Nanobody design against a SnoaL-like protein

The target was a SnoaL-like domain-containing protein from Geodermatophilus. Its site comprised a largely nonpolar helical stretch, neighbouring strands and loops, and the C-terminal tail.

Target sequence: MASGLALQDIHPAVERTVDDGDVEGFVALYTADACLVGPDGATVVGAEAIREAMTPLFALRGRMTVTTRHVVEVGDLALMSSEWSYTAGDVRLSGITSEVVQRQPDGGWLYVIDHPYAAPASGATAPEAQAPATAGA

Starting nanobody, 118 residues: QVQLVETGGGLVQAGGSLRLSCATSGFTLKYFDMGWYRQAPGKERELVASITRGGSTNYADSVKGRFTISRDNAKNTISLEMNSLKPDDTAVYYCNIILFGGLTLDNWGQGTQVTVSS

All structures and outcomes here were computed, not measured. Residues were numbered sequentially along each chain, without an antibody scheme. Each step changed the binder and was compared with the baseline, the best design up to that point.

1. Gly101Phe changed a CDR3 glycine that grazed target Pro39 and Asp40. The predicted binding verdict was unfavorable, and the baseline stayed. The new ring lay against target Leu36 to Pro39 and Ala42 to Val44, while binder Phe100 lost target Val37, Gly38 and Val44. The two rings probably competed for one surface.

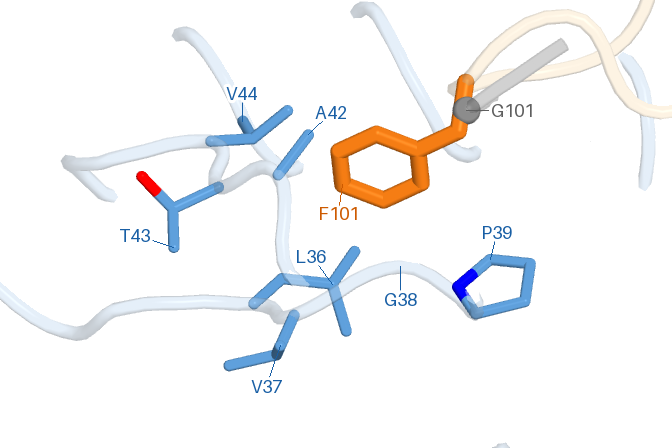
Gly101Phe, with the old side chain gray, the new one orange, and target residues including Val37, Gly38 and Val44 blue. The close-ups each come from a single predicted structure, whose polar contacts are dashed; the discussion ignores those that don't recur across predictions.

2. Leu103Ile altered a CDR3 residue resting on target Tyr117 and Pro127. Modelled engagement was comparable to the baseline, which was retained. Isoleucine kept target Tyr117 and traded Pro127 for Pro39, apparently an even exchange of nonpolar contacts.

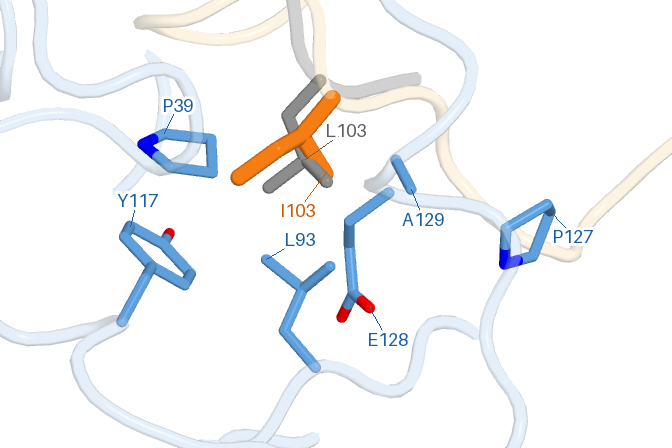
Leu103Ile beside target Pro39, Tyr117 and Pro127.

3. Tyr31Pro and Phe32Met changed CDR1, where tyrosine touched target Ala59 and phenylalanine touched Pro56, Ala59 and Leu60. With both in place, predicted engagement was better, and this became the baseline. Those contacts persisted in a shifted pose, while binder Phe27 reached target Leu60 and binder Leu99 reached target Pro56. Less bulky side chains may have let the helix settle closer, though neither change was isolated.

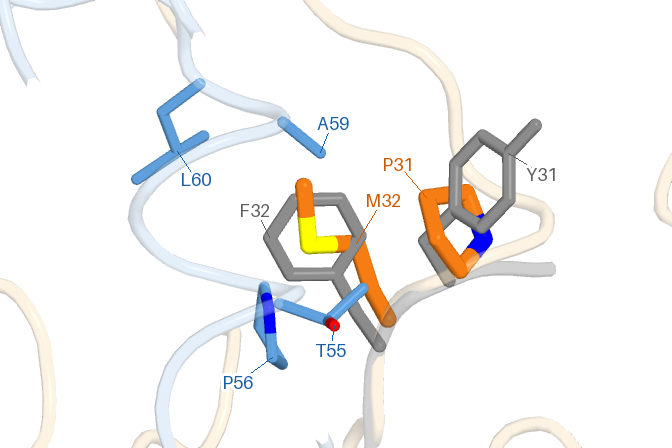
Tyr31Pro and Phe32Met beside target Pro56, Ala59 and Leu60.

4. Arg53Gln, Phe100Leu and Leu103Trp came together. The CDR2 arginine had hydrogen-bonded to the backbone of target Glu52 and touched Pro56. In CDR3, phenylalanine had covered target Leu36, Val37, Gly38, Val44 and Ala53, and leucine had met Pro39, Leu93 and Tyr117. The computed consequence for complex formation was a large loss, and the changes were dropped. The binder could not be placed reliably, leaving no contacts to interpret.

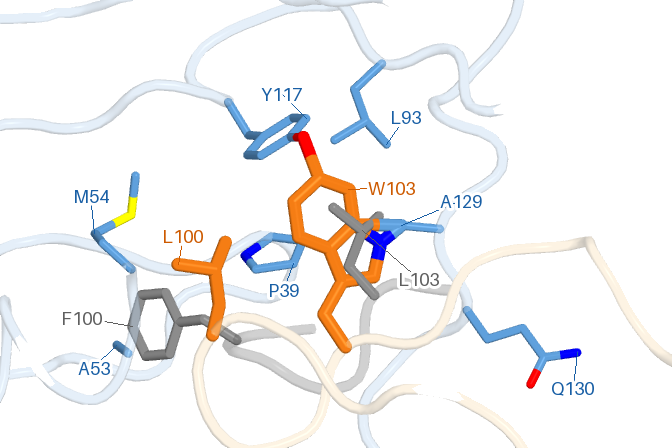
Phe100Leu and Leu103Trp with target Pro39, Ala53 and Tyr117.

5. Arg53Lys was combined with Leu105Trp and Asn107Arg in CDR3. Arginine had bonded to target Glu52, leucine had rested on Val91, and asparagine had skimmed Asp90 and Val91. Predicted affinity fell sharply, and the baseline stood. Lysine kept the backbone bond, tryptophan still met target Val91, and the new arginine formed a salt bridge with target Asp90. Binder Leu99 moved from target Pro56 to Leu93. These contacts did not readily explain the loss.

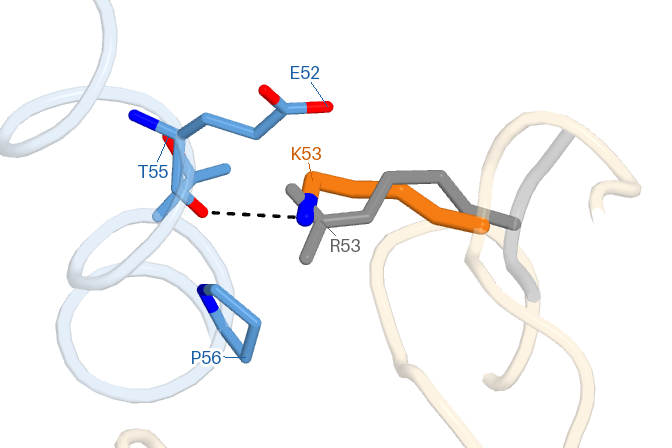
Arg53Lys beside target Glu52, Thr55 and Pro56.

6. Arg53Leu alone replaced the arginine that met target Glu52 and Pro56. The predicted binding verdict was strongly unfavorable, and the change was discarded. Leucine, whose side chain cannot hydrogen-bond, only brushed target Thr55. In this setting it apparently gave up the bond without gaining packing in return.

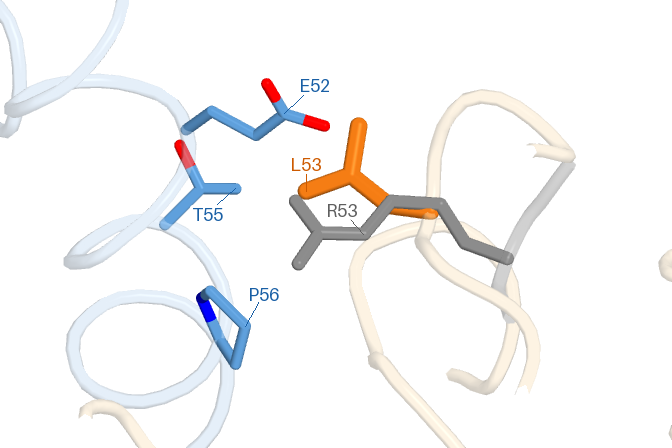
Arg53Leu beside target Glu52, Thr55 and Pro56.

7. Pro31Phe, Phe100Thr and Asp106Asn replaced residues that lay, respectively, on target Ala59, on the patch around Val37, and loosely near Glu128. Modelled engagement was greatly reduced relative to the baseline, which remained. No dependable pose emerged. Threonine may have been too small and polar for the patch, but its effect was not isolated.

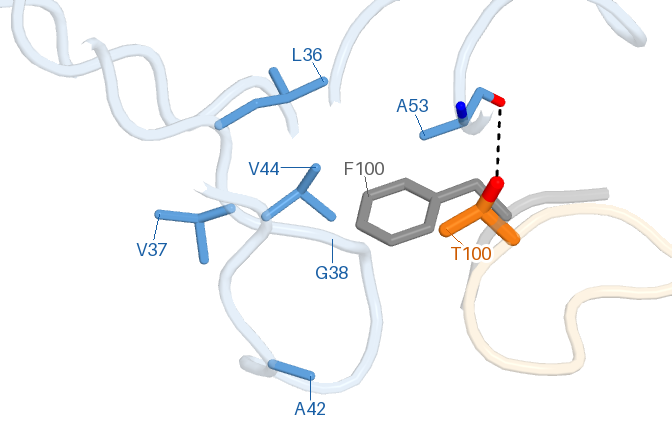
Phe100Thr with target Leu36, Val37, Val44 and Ala53.

8. Met32Phe and Leu103Ile replaced the methionine on target Pro56, Ala59 and Leu60 and the leucine on Pro39, Leu93 and Tyr117. With these in place, predicted engagement was worse, and neither was kept. Phenylalanine held the same helix contacts, and isoleucine exchanged target Leu93 for Pro127. Further tail contacts appeared, but binder Phe27 lost target Leu60. Since Leu103Ile had been neutral in step 2, the rigid ring was the likelier cause.

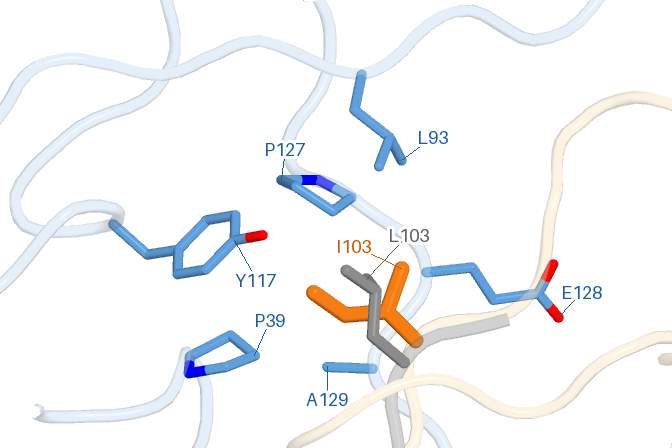
Leu103Ile near target Pro39, Leu93, Tyr117 and Pro127.

9. Ile98Trp and Phe100Asn changed a CDR3 isoleucine without a stable target contact and the ring on the target's Val37 patch. The expected consequence for complex formation was a large loss, so the baseline held. The binder's placement was uncertain. A polar amide probably suited the patch poorly, although tryptophan might also have disturbed the loop.

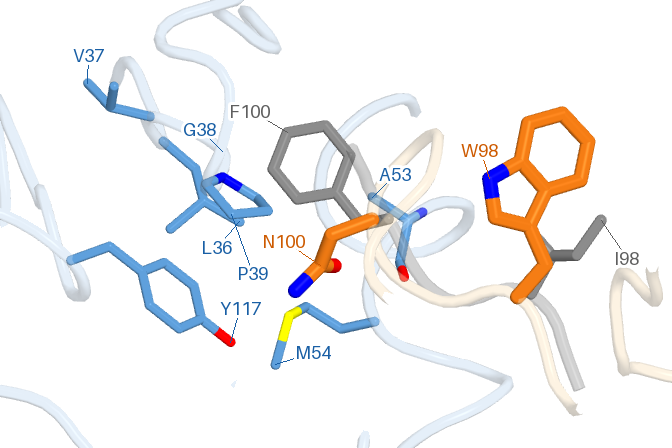
Ile98Trp and Phe100Asn with target Val37, Ala53 and Tyr117.

10. Gly101Glu modified the glycine at the edge of target Pro39 and Asp40. Predicted affinity fell steeply, and glycine was retained. Glutamate made only glancing contact there, the pose shifted, and binder Phe100 picked up target Pro39. Repulsion from target Asp40 or lost backbone freedom could have been responsible, and the latter would also fit step 1.

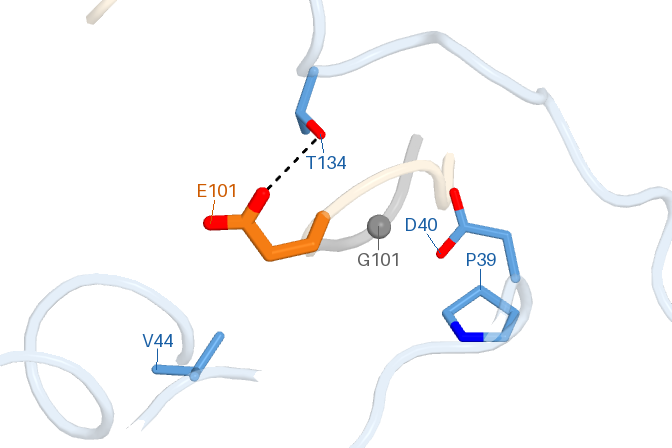
Gly101Glu near target Pro39 and Asp40.

11. Met32His replaced the methionine lying across target Pro56, Ala59 and Leu60. The computed binding verdict was unfavorable, and methionine stayed. Histidine kept target Pro56 and Leu60 but lost Ala59. A stiff, polar ring probably matched this nonpolar helix face less well.

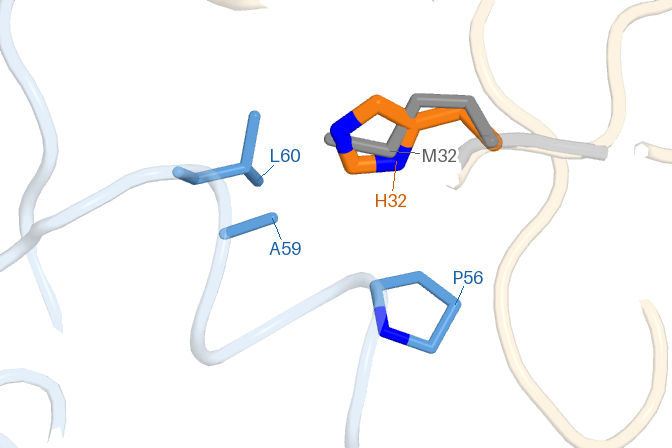
Met32His against target Pro56, Ala59 and Leu60.

12. Phe100Val and Gly101Asn changed the ring on the target's Val37 patch and the glycine near target Pro39 and Asp40. Predicted engagement dropped far below the baseline, and both were set aside. No trustworthy pose was found. Either reduced coverage of the patch or a stiffer loop could have contributed.

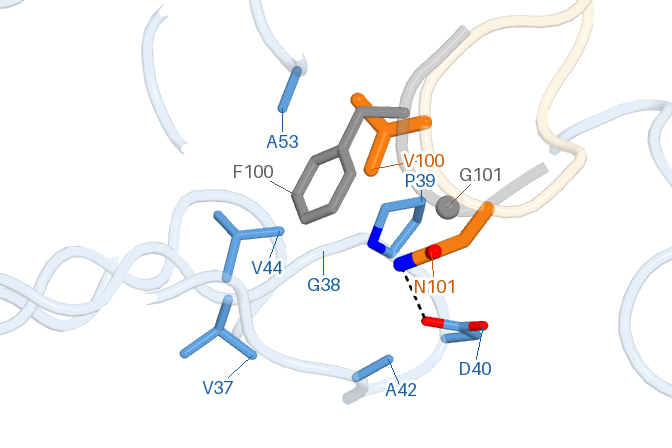
Phe100Val and Gly101Asn with target Val37, Pro39, Asp40 and Val44.

13. Leu105Val shortened the CDR3 side chain on target Val91. With valine in place, the target was predicted to be engaged about as well as by the baseline, which was kept. The pose shifted and binder Gln1 reached target Asp90. Valine still touched target Val91, suggesting that a smaller nonpolar group sufficed.

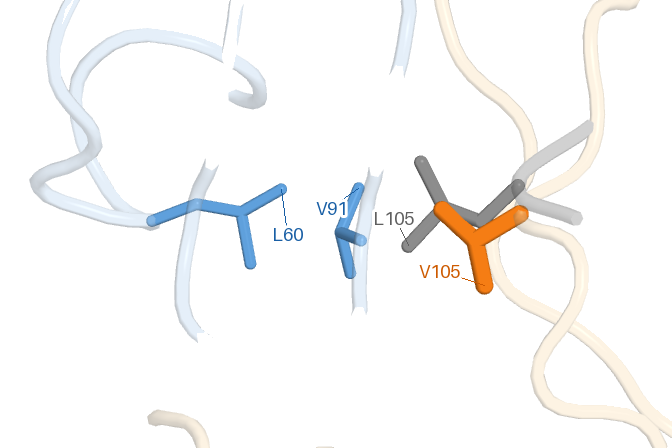
Leu105Val near target Leu60 and Val91.

14. Met32Gln put an amide where methionine met target Pro56, Ala59 and Leu60. The modelled consequence for complex formation was a loss, leaving the baseline unchanged. Glutamine touched target Pro56 and hydrogen-bonded to its backbone, but gave up Ala59 and Leu60. The bond apparently did not repay the lost nonpolar packing.

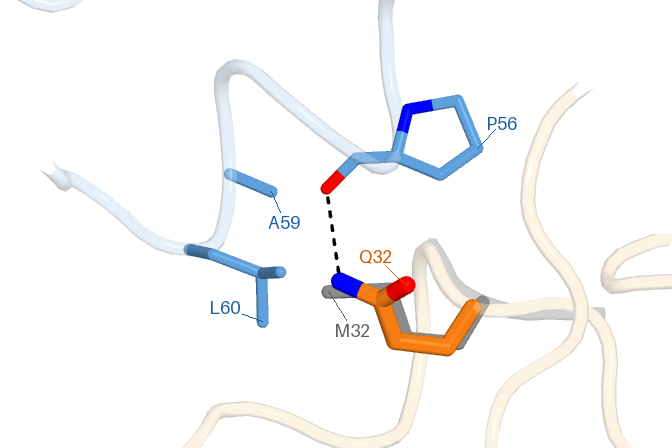
Met32Gln against target Pro56, Ala59 and Leu60.

15. Pro31Asp, Arg53Leu and Leu103Ile modified residues contacting, respectively, target Ala59; Glu52 and Pro56; and Pro39, Leu93 and Tyr117. Predicted affinity rose, and all three entered the baseline. In a shifted pose, aspartate met target Thr55, leucine lay on Thr55 and Pro56, and isoleucine held Pro39 and Tyr117. Binder Ile97 replaced Phe27 on target Leu60, and binder Met32 lost target Ala59. The shift may have given leucine the packing it lacked in step 6, but no single change could be credited.

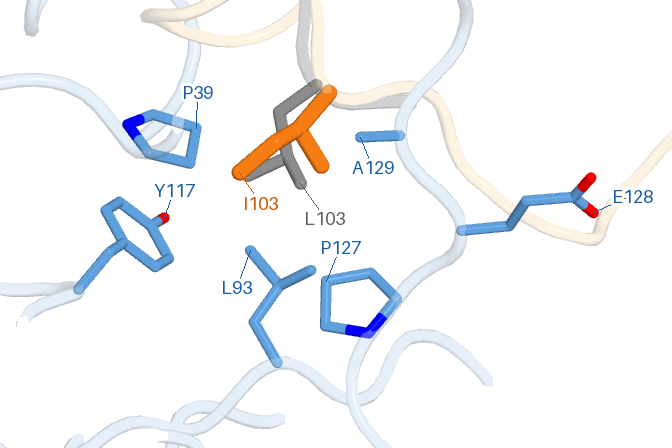
Leu103Ile with target Pro39, Leu93 and Tyr117.

16. Leu105Val again trimmed the leucine on target Val91. The predicted binding verdict was favorable, and valine joined the baseline. It kept the same contact, so the contacts did not explain the gain. The contrast with step 13 suggested a dependence on the intervening changes.

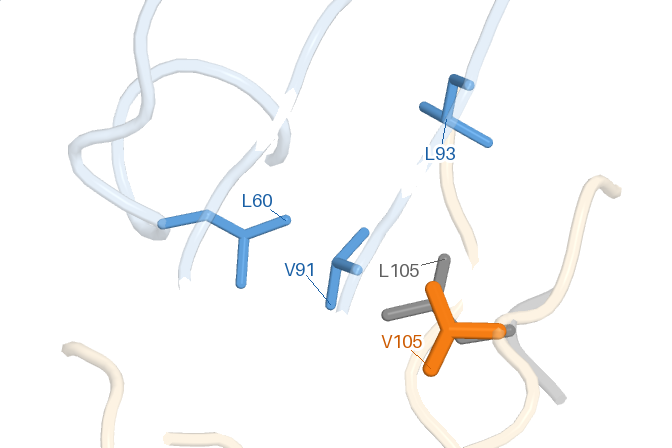
Leu105Val near target Leu60, Val91 and Leu93.

The best design came from step 16 and was predicted to bind far better than the start. It carried Tyr31Asp, Phe32Met, Arg53Leu, Leu103Ile and Leu105Val, and its interface was modelled with confidence.

Final sequence: QVQLVETGGGLVQAGGSLRLSCATSGFTLKDMDMGWYRQAPGKERELVASITLGGSTNYADSVKGRFTISRDNAKNTISLEMNSLKPDDTAVYYCNIILFGGITVDNWGQGTQVTVSS

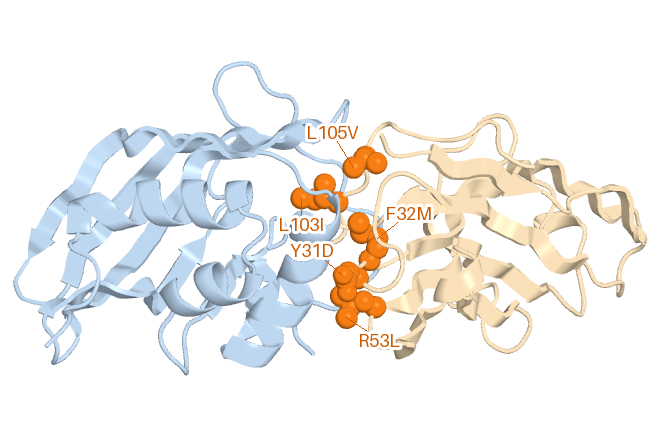
The final complex, with the target pale blue, the binder pale orange, and side chains differing from the start as orange spheres.

The predictions favored a mainly nonpolar interface. In CDR3, they favored Phe100 spanning the target's strands and helix, with glycine at 101. Every design lacking Phe100 lost a reliable pose, although that residue was never changed alone. Modest aliphatic side chains suited binder position 103, against target Pro39 and Tyr117, and position 105, against target Val91.

On the target helix, they favored flexible, nonpolar binder Met32 over aromatic or polar alternatives, alongside binder Ile97 and Leu99. Binder Leu53 was favored only in company with Asp31 and Ile103. Hydrogen bonds completed the final model: binder Gly102 and Thr104 paired through their backbones with target Gln130 and Glu128, and binder Thr28 and Asn107 bonded to target Arg61 and Asp90.

The predictions argued against shrinking binder Phe100, adding bulk or negative charge at 101, and surrendering the hydrogen bond at 53 without packing to replace it.